The target is a RidA family protein from Pseudomonadota bacteria. The site is a helical face and its neighbouring loops, and the binder is a nanobody of 120 residues. Nothing here is measured: all structures and outcomes are computed predictions.

Target sequence: MATITRLRKSRRMSQIVRHGSTIHLAGQIADDCSQAIEGQSQEVFGNIDALLAEIGLTKSSIVFAQMWLSDLADFAGMNSAWEAWVDPEDPPGRATCQVGLARAGARIEILITAAAEG

Starting nanobody: DVQLVESGGGLVQAGGSLRLSCAASGFTFSTGYSYWGRQAPGKGREWVSGIYGPDGTIAYASSVKGRFTISRDNAKNTLYLQMNNLKPEDTALYYCAKVVLAGASVRSYWGQGTQVTVSS

The two are predicted to dock like this:
């Protein structure tokens, strides 16, 4: 049975959950949701970088990214930001769809699964 | 405490240049995500440029690419924005920001900003 480690916990959730070699990050949304899609995306990527660094990982450890957009008109802007950030040698699996997001003004939320090396 | 203090703003003619600085205390720019944003009168905040982690991956907004350069000096714990070929539409309050892990939260901190005014 794989151990479960939880970091950066609040009463509601953990920012980082490690289950064996698999890492789950809480969904990330920008603090400043007044920004357009590029700025919100870059802030979310910064959140992801900070959380992975807490456990000694980088964006090249990401195996899957679920991209949620509030409006598909933002798809091109999100991809521009993504391509500037992602490791071109180790891109993750990715899915993108339009959804209602739980925070007013949010244009993007990203759910990350990463892998620690065994 | 986390503090960010911007400087280097001012009045400049169109086509001119300015270099903005952001001094930090309570954290370092050498890791994580740091960025410059701006807010023009009556408009929302606009992201301008960011620099990521130890590898220094850099991104720019399309409106400033080729004219602005972000950099950092880890020894001085200072973030910079070199702004060239300034246009009247670049007039804004410029602020720097840092993403920080704070307990159970991932938080962004930003300074009060430095005013840049570009006259035509």

Numbering is sequential along each chain and follows no antibody scheme. At the start, the binder's Tyr33, Trp47 and Tyr52 lie along the target helix around Gln42, while its CDR3 loop reaches target Arg8, Gln15, Asn47 and Leu51. Each design changes the running best, initially this nanobody.

## Design 1: positions 53 and 99

Q: Is the Gly53Ser/Val99Ile variant predicted to be a stronger binder than the running best?

A: No, about equivalent, so neither change is kept. Binder Val99 touches target Asn47, and the larger isoleucine also reaches Glu43 and Gly46. Binder position 53 makes no lasting contact either way.

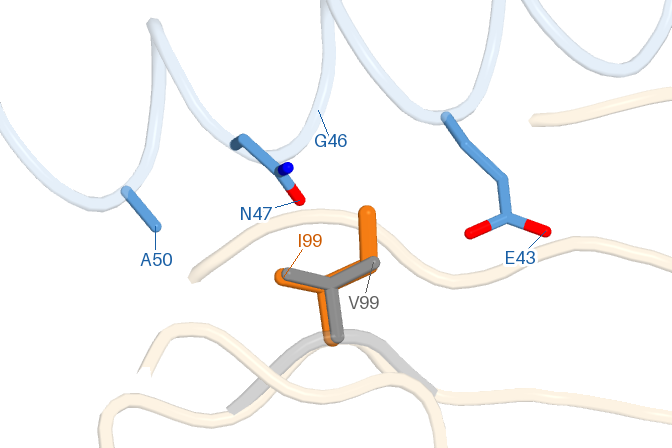
Val99Ile, with the old side chain gray, the new one orange, and target Glu43, Gly46, Asn47 and Ala50 blue. These views use one predicted model apiece and draw its polar contacts as dashes; a bond that most other predictions lack is treated as absent in the text.

## Design 2: positions 52 and 106

Q: In predicted binding, is Tyr52Lys/Val106Tyr an improvement or a regression?

A: A large regression. In CDR2, Tyr52 hydrogen-bonds to target Gln42 and rests against Phe45, Gly46 and Trp85, while CDR3's Val106 meets target Asn47 and Leu51. The variant cannot be placed reliably, so misplaced charge at 52 and excess bulk at 106 are only possible explanations.

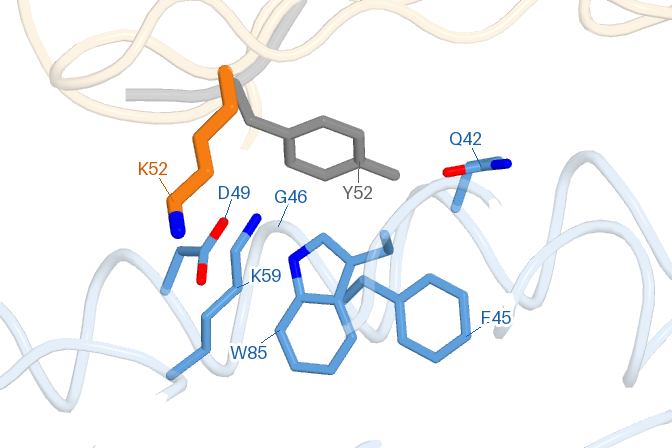
Tyr52Lys laid onto the earlier pose, near target Gln42, Phe45 and Trp85.

## Design 3: positions 52 and 108

Q: Is Tyr52Leu/Ser108Thr expected to bind less or more avidly than the running best?

A: More avidly, and both changes carry forward. The binder shifts, with Leu52 leaving the tyrosine's patch for target Asp49, Ala53 and Thr58, and binder Tyr33 gaining a hydrogen bond to Asp49. In CDR3, Thr108 touches target Glu43 without the former hydrogen bonds to Glu43 and Asp31, and binder Arg45 loses its salt bridge to target Asp32. The new placement apparently outweighs these losses, though neither change can be credited alone.

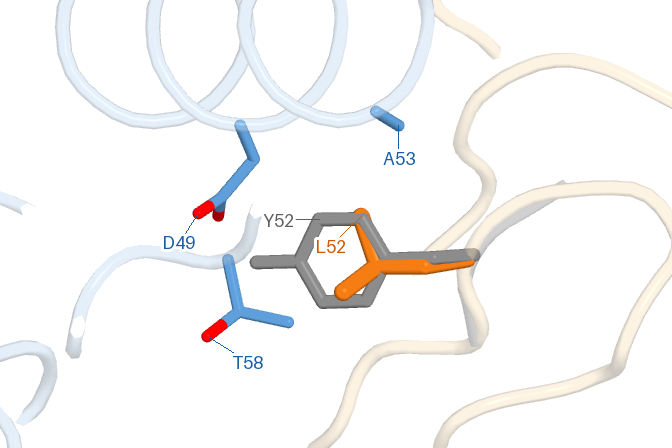
Tyr52Leu near target Asp49, Ala53 and Thr58, with the old binder laid onto the new pose.

## Design 4: positions 32 and 106

Q: Should I expect Gly32Leu/Val106Ile to leave binding intact, or change it?

A: Change it, for the worse, in the prediction. Leu32 gives CDR1 a new contact with target Ala50, while binder Ile106 keeps target Asn47 and Leu51 but loses Gln15. The pose moves, perhaps to accommodate the added bulk, and binder Tyr33 loses its hydrogen bond to target Asp49.

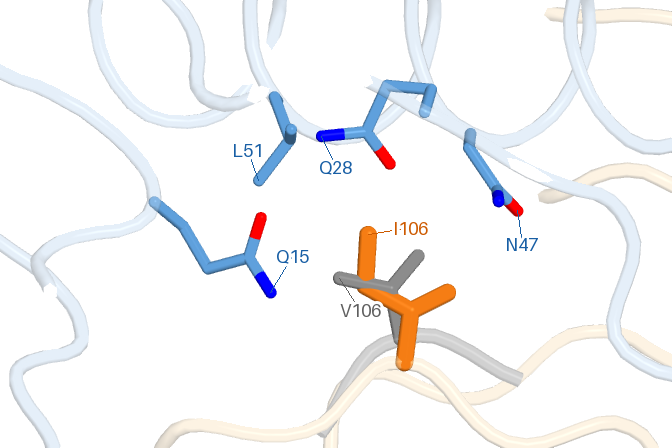
Val106Ile beside target Gln15, Gln28, Asn47 and Leu51.

## Design 5: positions 52 and 108

Q: Does Leu52Tyr/Thr108Ala rate as positive, negative or null for predicted affinity?

A: Negative, most likely. Binder Tyr52 returns to target Gln42, Phe45 and Trp85, and Ala108 trades target Glu43 for a backbone hydrogen bond to Asp31. Binder Tyr33 leaves target Asp49 and Ala50 as the pose shifts, a loss the regained bonds may not repay.

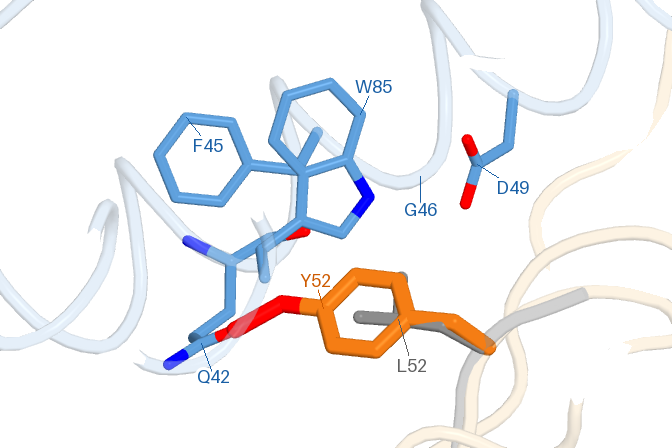
Leu52Tyr near target Gln42, Phe45 and Trp85, with the old binder laid onto the new pose.

## Design 6: positions 33 and 99

Q: Is Tyr33Lys/Val99Gln modelled as a stronger binder than the running best?

A: No, much weaker. In the running best, Tyr33 and Val99 both cover target Gly46 and Ala50, small residues that leave the helix open to close packing. The variant has no dependable pose, but flexible polar side chains plausibly suit that surface poorly.

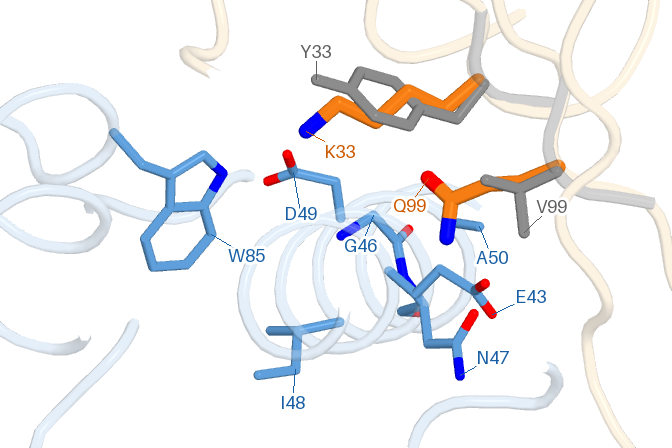
Tyr33Lys/Val99Gln laid onto the earlier pose, near target Gly46, Asp49 and Ala50.

## Design 7: positions 33 and 103

Q: For computed binding, is Tyr33Arg/Gly103Glu an improvement or a regression?

A: A large regression. In a shifted pose, binder Arg33 replaces the tyrosine's hydrogen bond to target Asp49 with a salt bridge and also bonds to Gln42. However, CDR3's Glu103 only grazes target Arg8 and Lys9, where glycine's backbone hydrogen-bonds to Arg8. Opposite charges nearby seem no substitute for a well-seated loop.

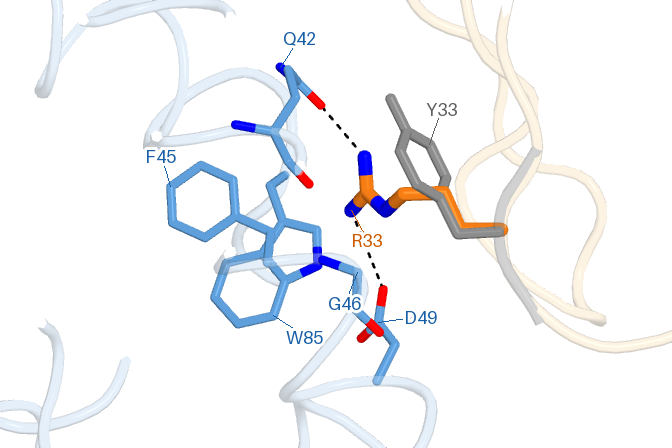
Tyr33Arg near target Gln42, Phe45 and Asp49, with the old binder laid onto the new pose.

## Design 8: positions 99 and 104

Q: Is Val99Leu/Ala104Leu predicted to bind less or more avidly?

A: Less avidly. Binder Ala104 sits against target Lys9 and Ser10, with a backbone hydrogen bond to Gln15. Leucine keeps only the Ser10 contact, which suggests limited room. Binder Leu99 exchanges target Ala50 for Glu43 as the pose moves.

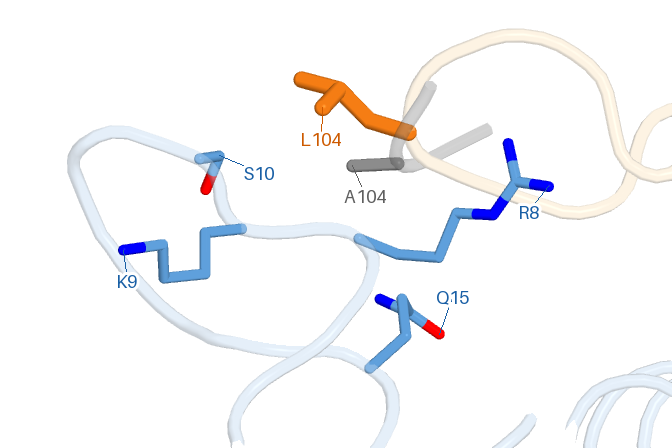
Ala104Leu beside target Arg8, Lys9, Ser10 and Gln15.

## Design 9: positions 35 and 103

Q: Should I expect Tyr35Gln/Gly103Glu to preserve binding, or alter it?

A: Expect it to become much worse. CDR1's Tyr35 leans on target Gln42, whereas the glutamine merely brushes the target's Gln35 and Glu43 in a shifted pose. Binder Glu103 again lacks the backbone bond to target Arg8. Losing either the ring or the glycine could be responsible.

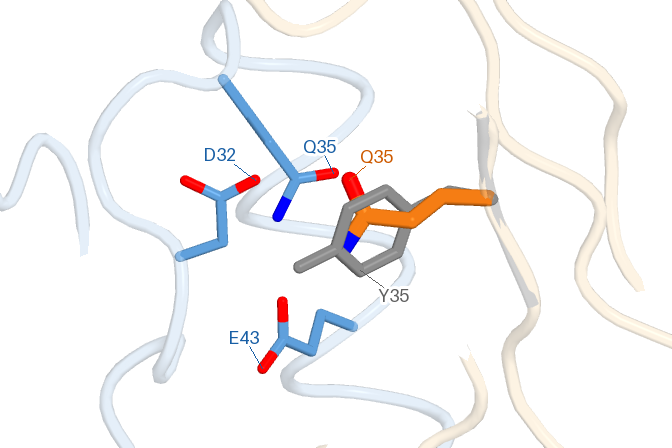
Tyr35Gln near target Asp32, Gln35 and Glu43, with the old binder laid onto the new pose.

## Design 10: positions 52 and 105

Q: Is Leu52Tyr/Ser105Gly positive, negative or null for modelled affinity?

A: Negative, most likely. Binder Tyr52 again bonds to target Gln42, and Tyr33 again parts from target Asp49. In CDR3, Ser105 has no stable contact and glycine only skims target Arg8 and Gln15. The echo of design 5 points toward the tyrosine without isolating it.

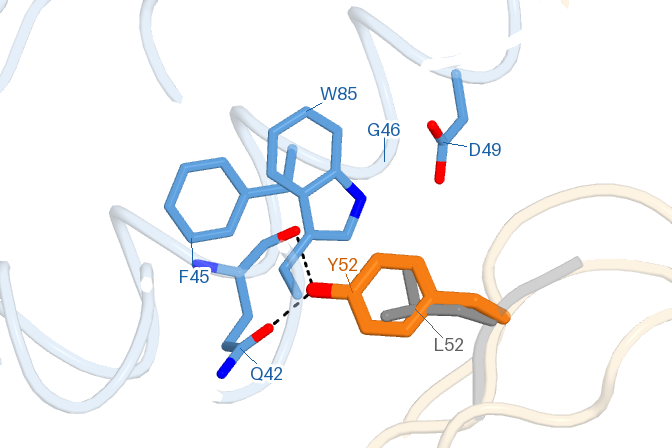
Leu52Tyr beside target Gln42, Gly46 and Trp85, with the old binder laid onto the new pose.

## Design 11: positions 101 and 104

Q: Is Leu101Glu/Ala104Asn predicted to be a stronger binder?

A: No, far weaker. CDR3's Leu101 lies against target Arg8, Ala50 and Glu54, and Ala104 fits beside target Lys9 and Ser10. No trustworthy pose emerges for the variant. Glutamate may sacrifice nonpolar packing and repel Glu54, and asparagine may crowd the loop.

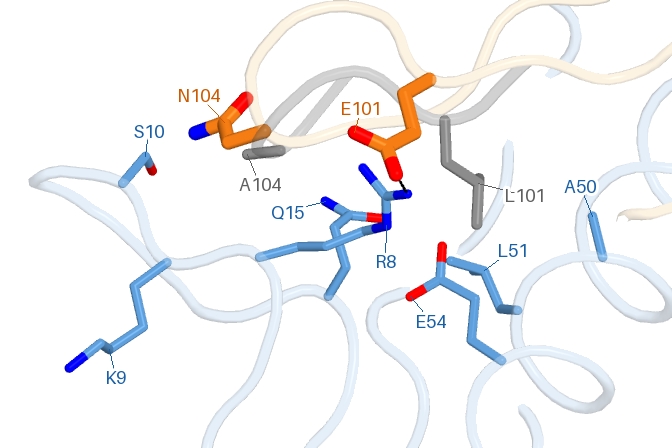
Leu101Glu/Ala104Asn with target Arg8, Ser10, Gln15, Ala50 and Glu54.

## Design 12: positions 35 and 52

Q: In predicted binding, is Tyr35Phe/Leu52Phe an improvement or a regression?

A: An improvement, and it becomes the running best. Binder Phe52 leaves the leucine's site for target Gln42, Phe45 and Trp85, plausibly a good setting for a nonpolar ring. Binder position 35 moves from target Gln42 to Glu43. In the new pose, framework Arg45 regains its salt bridge to target Asp32 and binder Tyr33 loses target Asp49, so that hydrogen bond appears dispensable.

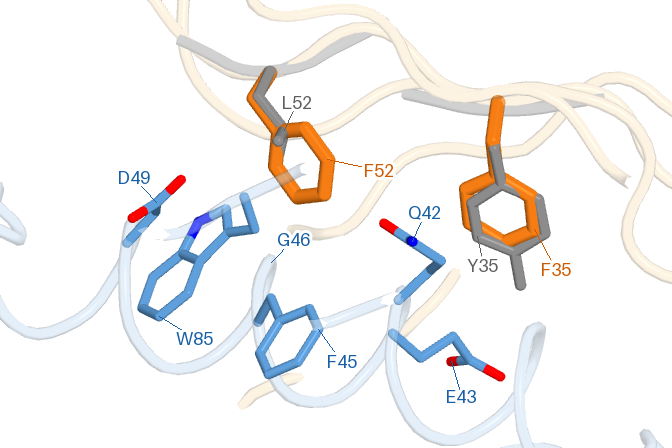
Tyr35Phe/Leu52Phe near target Glu43, Phe45 and Trp85, with the old binder laid onto the new pose.

## Design 13: positions 52 and 101

Q: Is Phe52Asn/Leu101Trp expected to bind less or more avidly?

A: Much less avidly. Binder Asn52 gives up the aromatic patch and touches only target Ala53. Trp101 keeps target Arg8 and Leu51 but swaps Ala50 and Glu54 for Gln15, Gln28 and Asn47. The binder shifts and its Arg45 salt bridge breaks, possibly through lost anchoring at 52, added bulk at 101, or both.

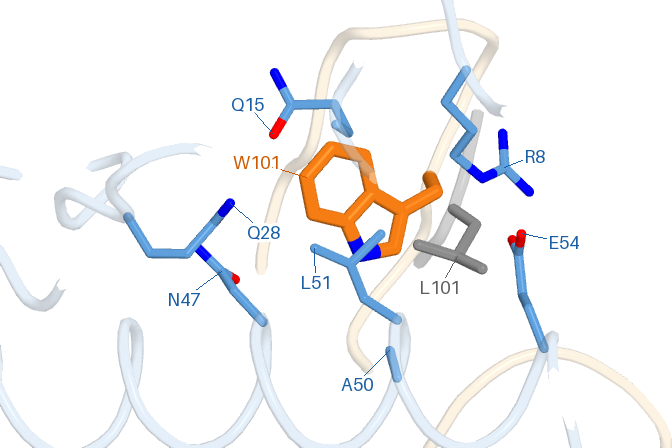
Leu101Trp among target Arg8, Gln15, Gln28, Asn47 and Leu51.

## Design 14: positions 54 and 99

Q: Should I expect Pro54Ala/Val99Ile to leave binding intact, or change it?

A: Expect a change for the better, and both are kept. Binder Ile99 adds target Glu43 and Gly46 to valine's Asn47 contact. Binder Tyr33 gains a hydrogen bond to target Gln42, and Phe52 trades target Gln42 for Asp49. Neither residue at 54 holds a contact, though removing proline may relax CDR2. Design 1 has the same Ile99 contacts without a gain, so the accompanying changes probably matter.

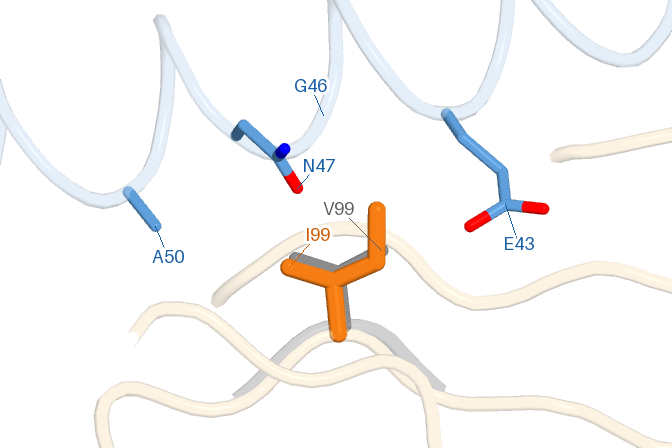
Val99Ile against target Glu43, Gly46, Asn47 and Ala50.

## Design 15: positions 107 and 108

Q: Does Arg107Thr/Thr108Ser rate as positive, negative or null for predicted affinity?

A: Negative, most likely. In CDR3, Thr107 hydrogen-bonds to target Asp31, which arginine hardly reaches. Ser108 keeps the hydrogen bonds to target Asp31 and Glu43 but loses threonine's packing against them. The missing methyl group, or the lost positive charge near these acids, may explain the decline.

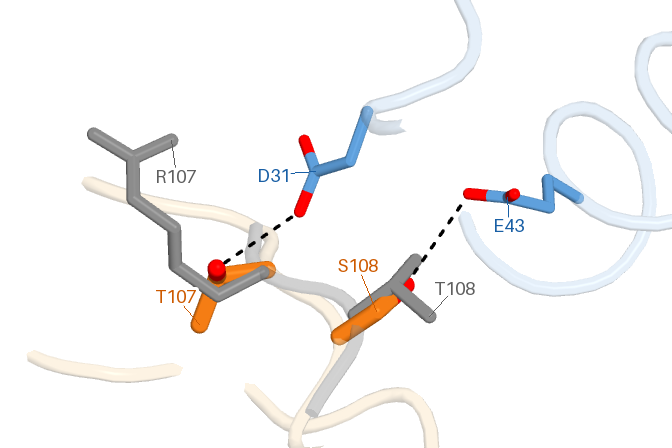
Arg107Thr/Thr108Ser beside target Asp31 and Glu43.

## Design 16: positions 52 and 54

Q: Is Phe52Tyr/Ala54Val computed to be a stronger binder?

A: No, weaker. Binder Tyr52 keeps target Phe45 and Trp85, adds a hydrogen bond to Gln42 and loses Asp49. Binder position 54 still has no lasting contact. These contacts do not clearly explain the result, although burying a hydroxyl can cost more than its hydrogen bond returns.

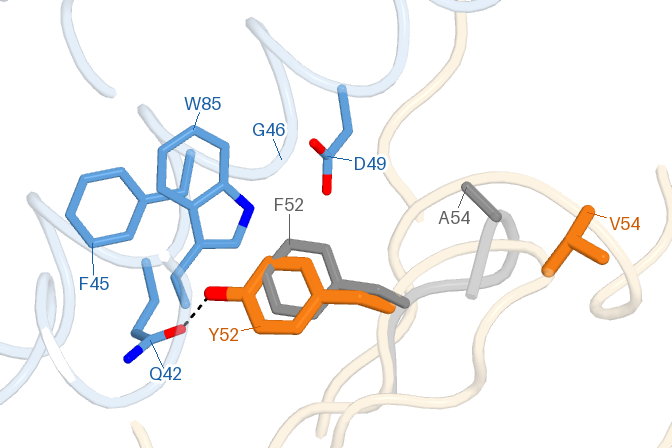
Phe52Tyr/Ala54Val with target Gln42, Phe45, Asp49 and Trp85.

## Design 17: positions 103 and 106

Q: For modelled binding, is Gly103Asn/Val106Lys an improvement or a regression?

A: A large regression. Binder Asn103 preserves the backbone bond to target Arg8. Lys106 hydrogen-bonds to target Gln15 and Gln28 but loses valine's contact with Leu51. Binder Ala104 also loses its bond to target Gln15, and Leu101 its contact with target Glu54, suggesting that the long, charged lysine unsettles CDR3.

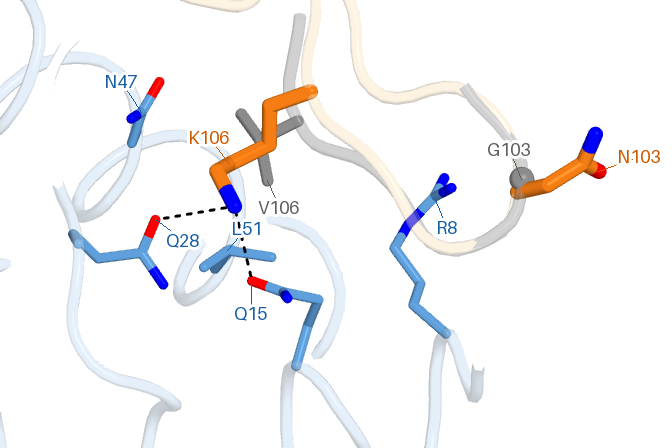
Gly103Asn/Val106Lys with target Arg8, Gln15, Gln28, Asn47 and Leu51.

## The overall best

Design 14 is the best, carrying Tyr35Phe/Tyr52Phe/Pro54Ala/Val99Ile/Ser108Thr. It is predicted to bind far better than the start, with a confidently modelled interface.

Final sequence: DVQLVESGGGLVQAGGSLRLSCAASGFTFSTGYSFWGRQAPGKGREWVSGIFGADGTIAYASSVKGRFTISRDNAKNTLYLQMNNLKPEDTALYYCAKIVLAGASVRTYWGQGTQVTVSS

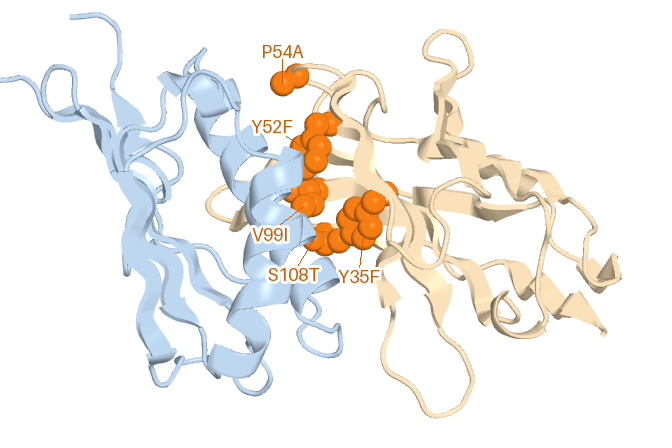
The final complex, with the target pale blue, the binder pale orange and side chains that differ from the start as orange spheres.

## What this target wants

Because changes come in pairs, preferences at individual positions are inferences. Along the target helix, the predictions favor aromatic and nonpolar binder side chains: Tyr33 on target Gln42 and Gly46, Phe35 on target Glu43, Phe52 on target Phe45 and Trp85, and Ile99 on target Glu43, Gly46 and Asn47. Binder Trp47 and the salt bridges from binder Arg45 and Asp55 to target Asp32 and Lys59 complete this face, though none is varied.

Further along CDR3, they favor Leu101 and Val106 against target Leu51, small Gly103 and Ala104 with backbones bonded to target Arg8 and Gln15, and Thr108 between target Asp31 and Glu43.

They disfavor designs with charges at binder positions 33, 52, 101, 103 or 106, polar amides at 35, 52 or 99, or larger side chains at 104. A new hydrogen bond or salt bridge does not ensure better predicted binding, particularly when close packing or a CDR3 backbone bond is lost alongside it.